# Side-chain changes in a minibinder against a CBS domain-containing protein

An arginine projects from a helix at the edge of the target site, near a serine, a hydrophobic patch and several acidic residues. The target is a CBS domain-containing protein from Bacillales, possibly a single domain of it.

Target sequence: MKIKDIMSRDIVTCTPTDLISEIAQSMRALDIGCMPVVEGSSVIGMITDRDIVTRSVAKNGKRLVKDVMSDEVISVGPESTSQEAAEIMAQHRIRRLPVIKNEQLVGFVALADLSVPSETAHEASQALHEISEPRHL

Starting 78-residue minibinder: SRELYERAVALIKKMIRQSGRPSAAQLREYDRLESELAAVDEPEARQRLREVRAAFRLFRKFQPRRAAEREAEEREHN

Modelled complex:
């Protein structure tokens, strides 16, 4: 199954100059833990609720998204398969991926989305198992 | 205040999912819910109001770009 057929197109994004406090409030209201950071249509980073807790506090009150975000964007294309997305999520220990086509954000896919058909249920089960393993940090 | 919060959040999520600008009716309903939540004199209601306002501001910030892109696509194909 291809990512374009299961991805969410209602993407909530932020910008590098947004205030972390407002992003945290939005994450709580919308029940999301991860946002792509964009400039125009280009994804330039990712920010998570964990990033806000660990990097804002640890770096003495960093206040803007750009000060906390991850510059490494792990993504998939809309023509990627569910299996490919699950493998990337497992490899990077993440549960969500931006979907990028021609350097533009076109969607967002979560691990739960990969468990819909029986064919993808095996792939999602495998990825969930790898993500759930204890980490040595 | 929890019911008001949940209704406001659901309305914002609906606005995010739809492919056009929010209707005047949707914006009036949001304003009503926000005002009712603001009138509740409770610490939890104040925090919920902050969350609702932040989510709506974020939606408004990204919504104009998305609407303009949709309108341009429609003109190109119509």
């Amino acid at each position: 199954m291809k990512i374009k057929d299961i991805m969410s197109r209602d993407i909530v994004t932020c910008t590098p100059t947004d205030l972390i406090s407002e992003i945290a409030q939005s994450m709580r209201a919308l029940d999301i833990g991860c946002m792509p950071v964009v400039e125009g249509s280009s994804v330039i980073g990712m920010i998570t609720d964990r990033d806000i807790v660990t990097r804002s506090v640890a770096k003495n009150g960093k206040r803007l998204v750009k000060d906390v975000m991850s510059d490494e964007v792990i993504s998939v294309g809309p023509e990627s398969t569910s299996q490919e997305a699950a493998e990337i999520m497992a490899q990077h220990r993440i549960r969500r991926l931006p979907v990028i086509k021609n350097e533009q954000l076109v969607g967002f896919v979560a691990l739960a989305d990969l468990s819909v058909p029986s064919e993808t249920a095996h792939e999602a089960s495998q990825a969930l198992h790898e993500i759930s393993e204890p980490r040595h940090l | 205040s929890r019911e008001l919060y949940e209704r406001a959040v659901a309305l914002i999520k609906k606005m995010i999912r739809q492919s056009g600008r929010p209707s005047a009716a949707q914006l009036r309903e949001y304003d009503r819910l926000e005002s009712e939540l603001a009138a509740v004199d409770e610490p939890e209601a104040r925090q919920r109001l902050r969350e609702v306002r932040a989510a709506f501001r974020l939606f408004r910030k990204f919504q104009p770009r998305r609407a303009a892109e949709r309108e341009a696509e429609e003109r190109e194909h119509n």

All structures and outcomes here are computed, and no affinity is measured. Each round changes the template, meaning the best binder so far, and is compared with it.

## Round 1: p.Glu51Gln

Problem: Binder Glu51, in helix 3, forms a salt bridge with target Arg28 and packs against Gln25 and Ala29. Where does the glutamine variant land relative to the template?

Solution: Far below it in predicted binding, with no reliable pose. Glutamine keeps the size but drops the charge, suggesting that the salt bridge anchors the binder.

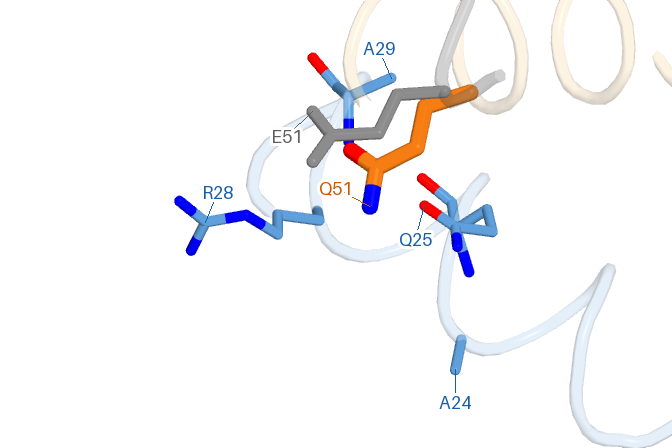
p.Glu51Gln overlaid on the template's pose near target Gln25, Arg28 and Ala29, with the old side chain gray, the new one orange and target residues blue. Throughout, dashed lines are the polar contacts of just the one model drawn; the text goes by what most predictions agree on, which may be fewer bonds.

## Round 2: p.Glu51Gln/p.Arg57Ala

Problem: Binder Glu51 and Arg57 pair with target Arg28 and Glu22, respectively. Would neutralizing both give better or worse binding?

Solution: Far worse, by prediction, and the pose is again uncertain. Since p.Glu51Gln does this alone, the role of Arg57 stays open.

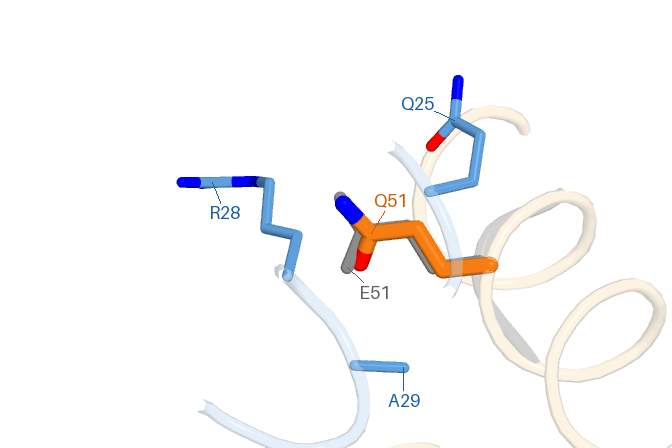
p.Glu51Gln overlaid on the template's pose beside target Gln25, Arg28 and Ala29.

## Round 3: p.Ala54Tyr/p.Arg57Asn

Problem: Binder Ala54 lies against target Glu22 and Gln25 and has a backbone hydrogen bond with Ser26, while binder Arg57 pairs with Glu22. Does this variant lose affinity?

Solution: Yes, predicted affinity falls sharply, and no dependable pose emerges. Tyrosine may crowd the helices apart, and asparagine cannot form the salt bridge. Either could be responsible.

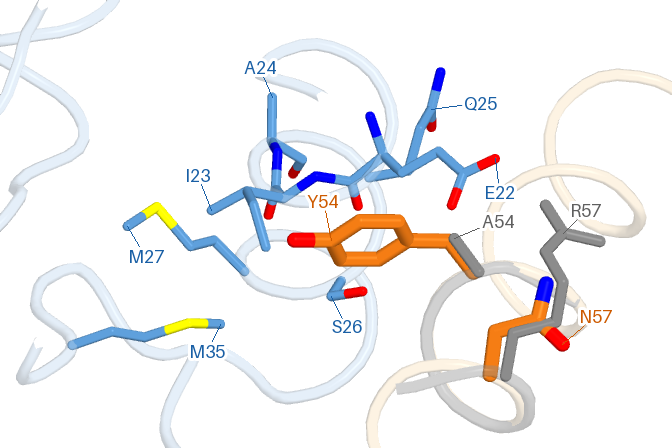
p.Ala54Tyr/p.Arg57Asn overlaid on the template's pose near target Glu22, Gln25 and Ser26.

## Round 4: p.Lys61Arg/p.Phe62Met

Problem: Binder Lys61 pairs with target Asp18, and binder Phe62 grazes target Ile11 and Thr13. Do these changes help or hurt?

Solution: They help predicted binding, and both enter the template. Arg61 keeps the salt bridge, and Met62 packs against target Val12. Binder Leu58 trades Val12 for target Ser26, and binder Arg17 leaves target Asp10. Flexible methionine may fit the loop better, though the credit cannot be divided.

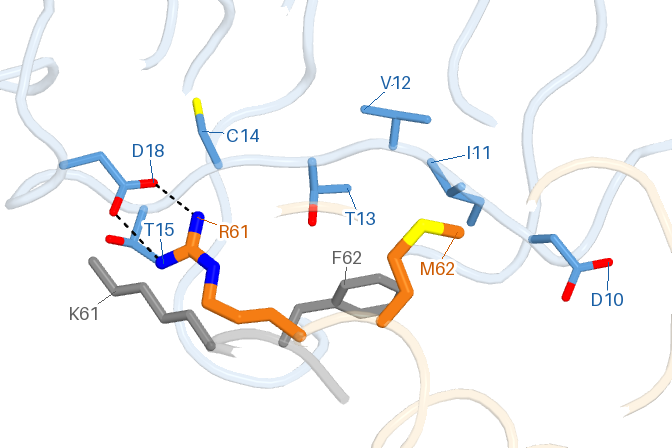
p.Lys61Arg/p.Phe62Met beside target Ile11, Val12, Thr13 and Asp18.

## Round 5: p.Lys14Arg/p.Met62Phe

Problem: Binder Lys14, in helix 1, has no lasting target contact, and Met62 rests on target Val12. Do these changes bring stronger binding?

Solution: No, predicted binding weakens. Arg14 also makes no stable contact, Phe62 meets target Ile11, and binder Leu58 regains Val12. This fits a preference for methionine at 62 without isolating it.

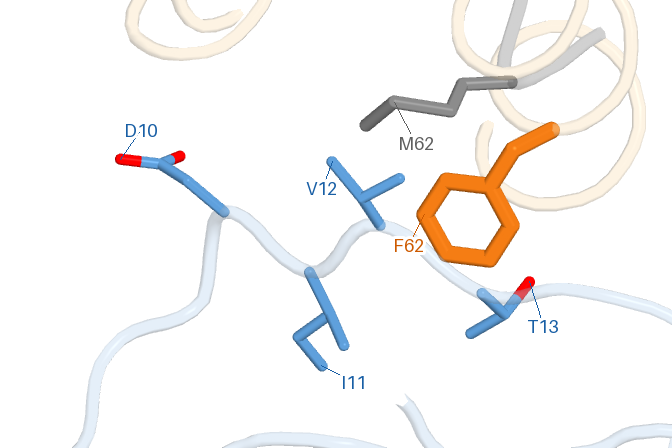
p.Met62Phe beside target Ile11 and Val12.

## Round 6: p.Glu51Met/p.Ala54Val

Problem: Binder Glu51 pairs with target Arg28 and touches Gln25, while Ala54 has its backbone bond with target Ser26. Where does this more hydrophobic variant land?

Solution: Far below the template in predicted binding. Met51 retains only Gln25, Val54 meets target Glu22 instead of Ser26, and binder Leu58 also loses Ser26. The missing charge and the branched valine may both contribute.

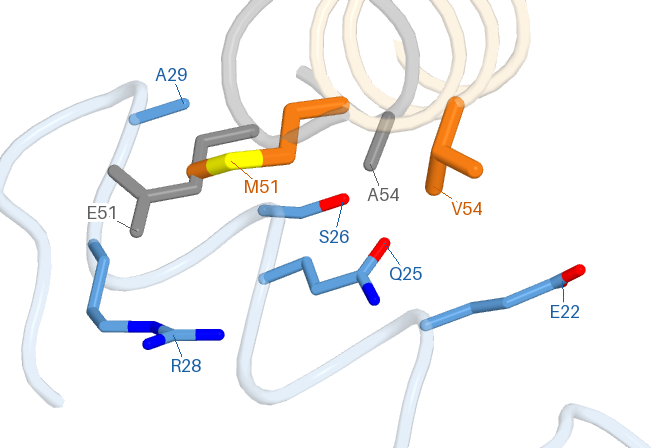
p.Glu51Met/p.Ala54Val near target Glu22, Gln25, Ser26 and Arg28.

## Round 7: p.Arg50His/p.Leu58Tyr

Problem: Binder Arg50 brushes target Gln25, and Leu58 nestles against target Ile23, Ser26 and Met35. Would this variant bind better or worse?

Solution: Worse, the prediction says. His50 remains marginal. Tyr58 adds target Cys14, Asp18 and Glu22, hydrogen bonding to Asp18. However, binder Ala54 loses its Ser26 bond and binder Ile16 leaves target Val12, so the ring may gain contacts by displacing its neighbors.

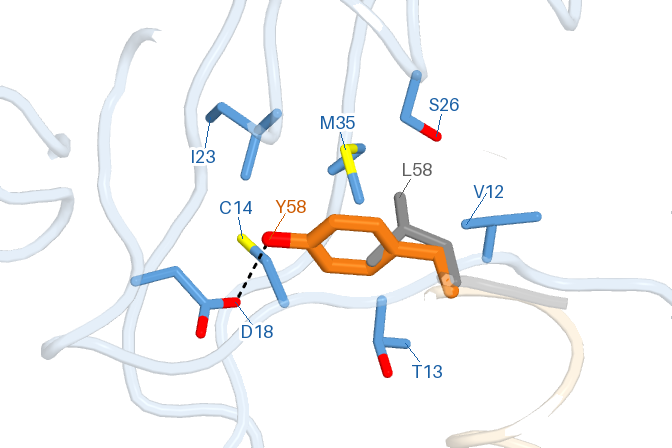
p.Leu58Tyr among target Cys14, Asp18, Ile23, Ser26 and Met35.

## Round 8: p.Ala55Trp/p.Arg65Thr

Problem: Binder Ala55 sits against target Leu30, and Arg65 hydrogen bonds to the backbone of target Ile11. Does this variant lose affinity?

Solution: Yes, the predicted loss is large, and the binder cannot be placed with confidence. Tryptophan may overfill the space, and threonine is probably too short to reach Ile11. Their effects are not separated.

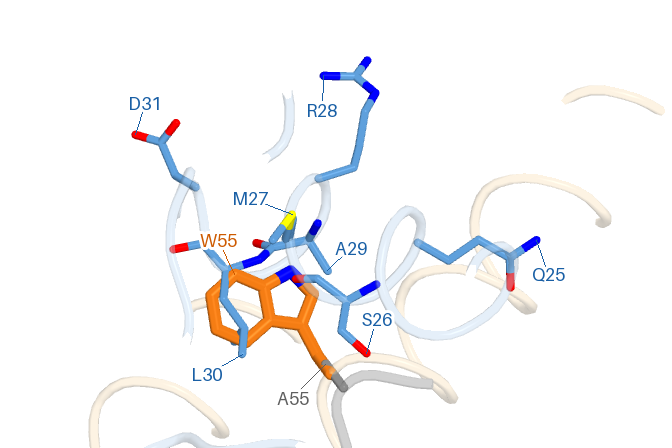
p.Ala55Trp overlaid on the template's pose near target Ser26 and Leu30.

## Round 9: p.Pro22Ala

Problem: Binder Pro22 lies in a loop and makes no regular target contact. Does alanine help or hurt?

Solution: It helps predicted binding and is carried forward. Ala22 itself stays off the target, but binder Ser19 gains side-chain and backbone hydrogen bonds with target Asp10, and binder Ala54 packs against target Ser26. Removing proline's constraint may let the loop settle closer.

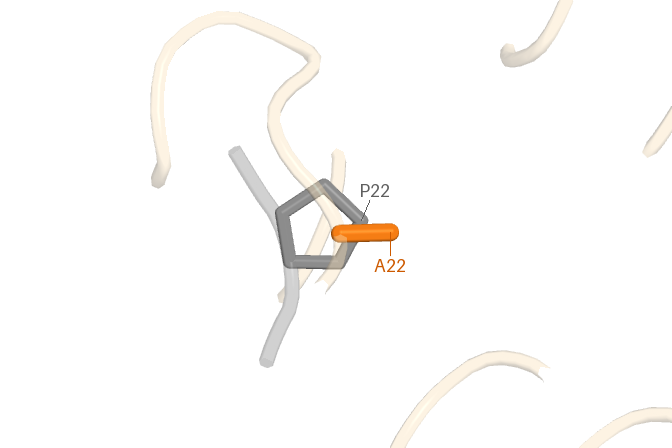
p.Pro22Ala, with no target residue close enough to draw.

## Round 10: p.Glu74Arg

Problem: Binder Glu74, late in helix 3, does not engage the target. Does reversing its charge strengthen binding?

Solution: No, predicted binding roughly matches the template, which stays unchanged. Arg74 also finds no partner, probably explaining the indifference.

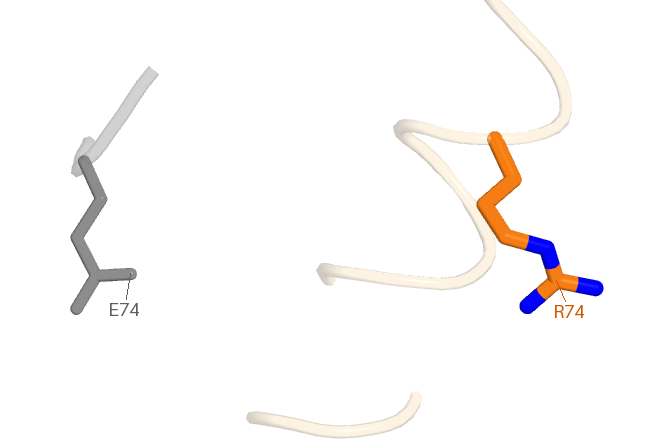
p.Glu74Arg, with the old binder overlaid on the new pose and no target residue close enough to draw.

## Round 11: p.Tyr5Lys/p.Met62Phe

Problem: Binder Tyr5, in helix 1, skims target Arg28 and Ala29, and Met62 now touches target Asp10. Where does this variant land?

Solution: Far below the template in predicted binding. Lys5 brings a positive charge near Arg28, while Phe62 contacts Asp10 and target Ile11. Repulsion plausibly adds to a poorer fit at 62.

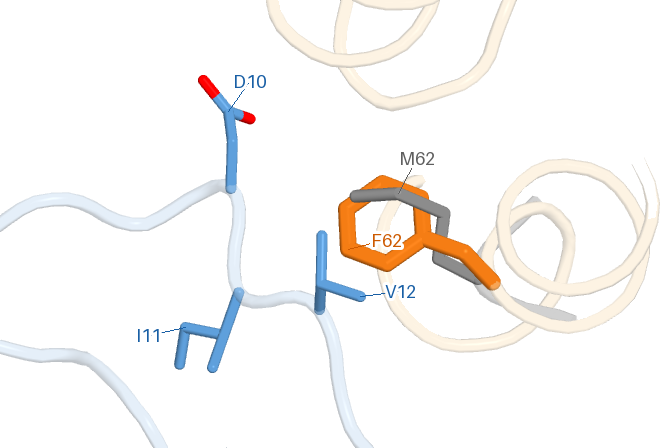
p.Met62Phe beside target Asp10, Ile11 and Val12.

## Round 12: p.Arg17Gln

Problem: Binder Arg17, in helix 1, only just reaches target Asp10. Would glutamine bind better or worse?

Solution: Neither; predicted binding is about the same, and the template stands. Gln17 is equally peripheral, so this charge seems to contribute little.

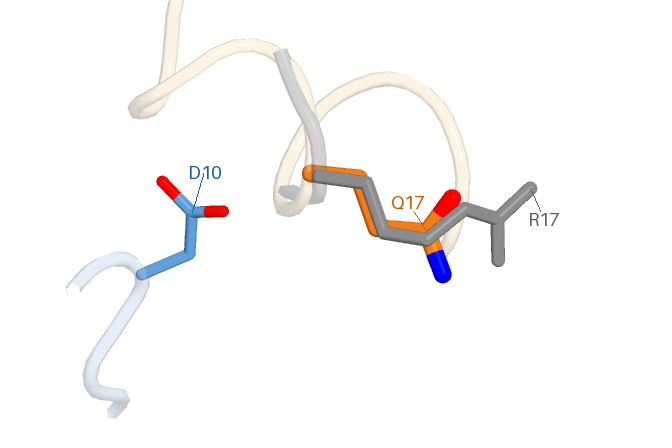
p.Arg17Gln near target Asp10.

## Round 13: p.Tyr5Met/p.Glu73His

Problem: Binder Tyr5 lightly touches target Arg28 and Ala29, while Glu73 has no consistent partner. Does this variant lose affinity?

Solution: Yes, predicted affinity drops. Met5 packs against Ala29, and His73 stays unengaged. The contacts do not explain the loss.

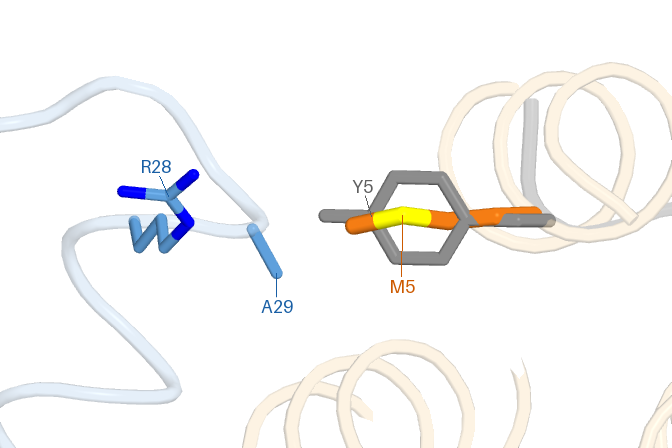
p.Tyr5Met beside target Arg28 and Ala29.

## Round 14: p.Leu58Glu

Problem: Binder Leu58 sits among target Val12, Ile23, Ser26 and Met35. Does glutamate help or hurt?

Solution: It hurts predicted binding badly, leaving no trustworthy pose. Burying a charge in this largely hydrophobic patch probably costs hydration that nothing repays.

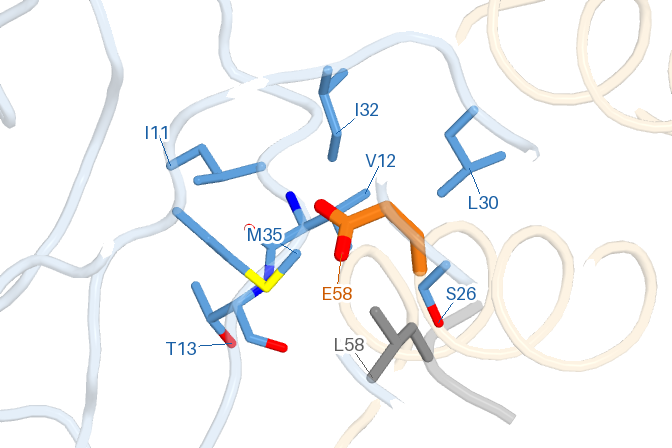
p.Leu58Glu overlaid on the template's pose near target Val12, Ser26, Leu30 and Met35.

## Round 15: p.Tyr5Asn

Problem: Binder Tyr5 has only glancing contact with target Arg28 and Ala29. Does asparagine bring stronger binding?

Solution: No, predicted binding weakens, and Asn5 holds no target contact. Since the lysine and methionine variants also fall, the ring may support this edge or the binder's fold, although only this round isolates the position.

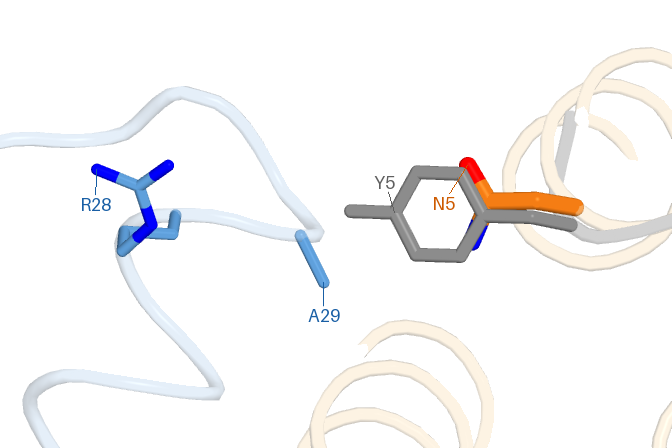
p.Tyr5Asn near target Arg28 and Ala29.

## Round 16: p.Pro64Ala

Problem: Binder Pro64 lies within helix 3, without a persistent target contact. Where does the alanine variant land?

Solution: Above the template in predicted binding, so it takes over. Ala64 gains no partner, binder Ile16 leaves target Val12, and binder Ser19 loses its backbone bond with target Asp10. The contacts do not explain the gain, but removing a helix-breaking proline may steady helix 3.

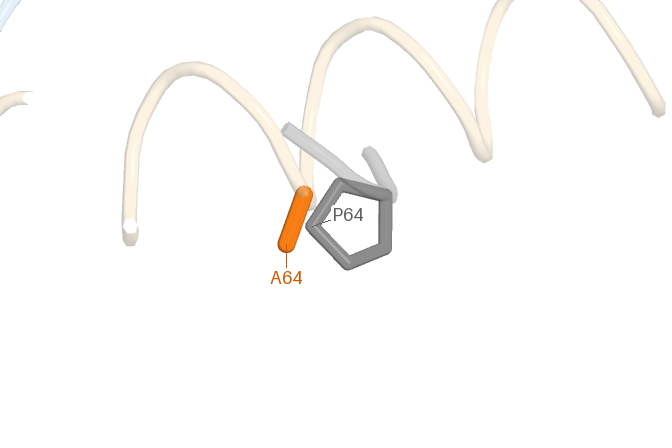
p.Pro64Ala, with no target residue close enough to draw.

## Round 17: p.Ser19Arg

Problem: Binder Ser19, in a loop, hydrogen bonds to target Asp10. Would arginine bind better or worse?

Solution: Worse, by prediction. Arg19 presses against the like-charged target Arg9. Binder Ile16 gains target Asp10 and Val12, but binder Ala55 loses its backbone bond with target Ser26, and binder Leu58 leaves Val12 and Ile23. Repulsion and bulk may unseat the central contacts.

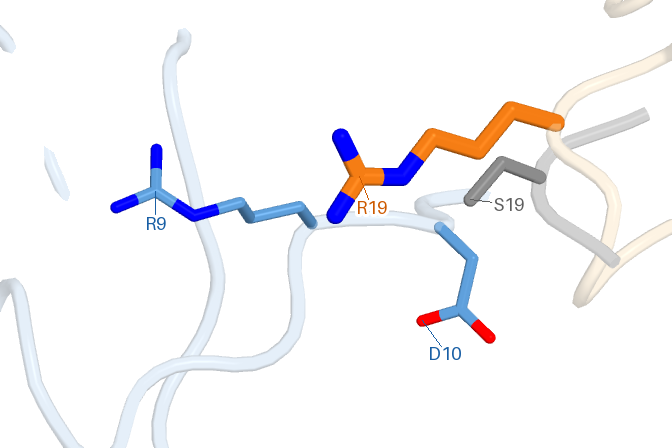
p.Ser19Arg beside target Arg9 and Asp10.

## Round 18: p.Gln47Asn

Problem: Binder Gln47, in helix 3, brushes target Gln25. Does shortening it cost affinity?

Solution: No, predicted affinity is preserved, and the template stays. Asn47 loses that apparently dispensable contact, while binder Arg65 gains a hydrogen bond to the backbone of target Arg9.

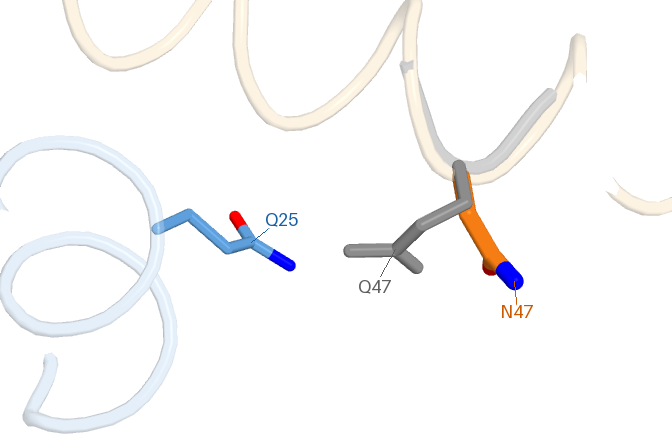
p.Gln47Asn near target Gln25.

## Round 19: p.Glu73Tyr

Problem: Binder Glu73 now forms a salt bridge with target Arg9. Does tyrosine help or hurt?

Solution: Neither, as predicted binding is about level, and the change is not kept. Tyr73 has no lasting contact, suggesting that this outlying salt bridge adds little.

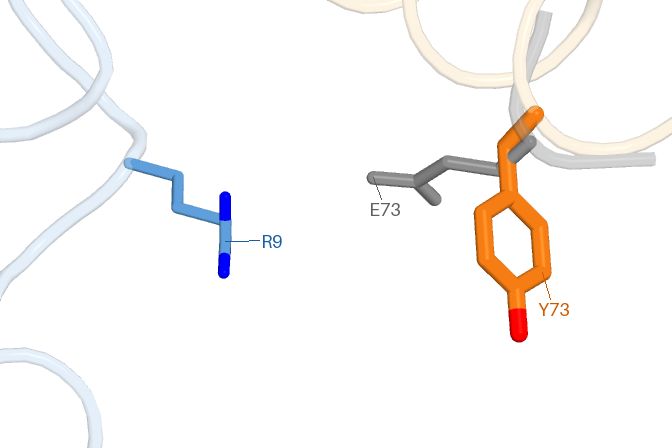
p.Glu73Tyr near target Arg9.

## The resulting design

The best design is the round 16 template, carrying p.Pro22Ala/p.Lys61Arg/p.Phe62Met/p.Pro64Ala. Its predicted binding is far better than that of the start, and its modelled interface is confident.

Final sequence: SRELYERAVALIKKMIRQSGRASAAQLREYDRLESELAAVDEPEARQRLREVRAAFRLFRRMQARRAAEREAEEREHN

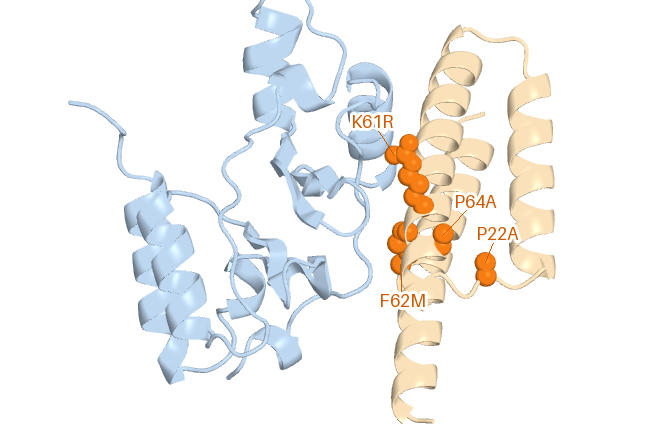
The final complex, with the target pale blue, the binder pale orange and side chains that differ from the start as orange spheres.

## What the target wants

The predictions favor an interface carried by binder helix 3, with glutamate at 51 facing target Arg28 and leucine at 58 in the patch formed by target Val12, Ile23 and Met35. Small residues at 54 and 55 appear to suit the close approach to target Ser26, although they are only changed in combinations.

Around this center, the favored model has binder Arg57 and Arg61 pairing with target Glu22 and Asp18, Met62 against the target's Asp10 loop, and Arg65 reaching the backbone of target Ile11. Binder Val9, Lys13 and Ile16 cover target Ala29 and Leu30. The predictions also prefer tyrosine at binder position 5, serine at 19, and alanine over proline at 22 and 64, while tolerating the changes tried at 17, 47, 73 and 74.

They disfavor neutralizing binder position 51, burying a charge at 58, adding bulk at 54, 55 or 58, and placing a positive charge at 5 or 19, beside the target's arginines.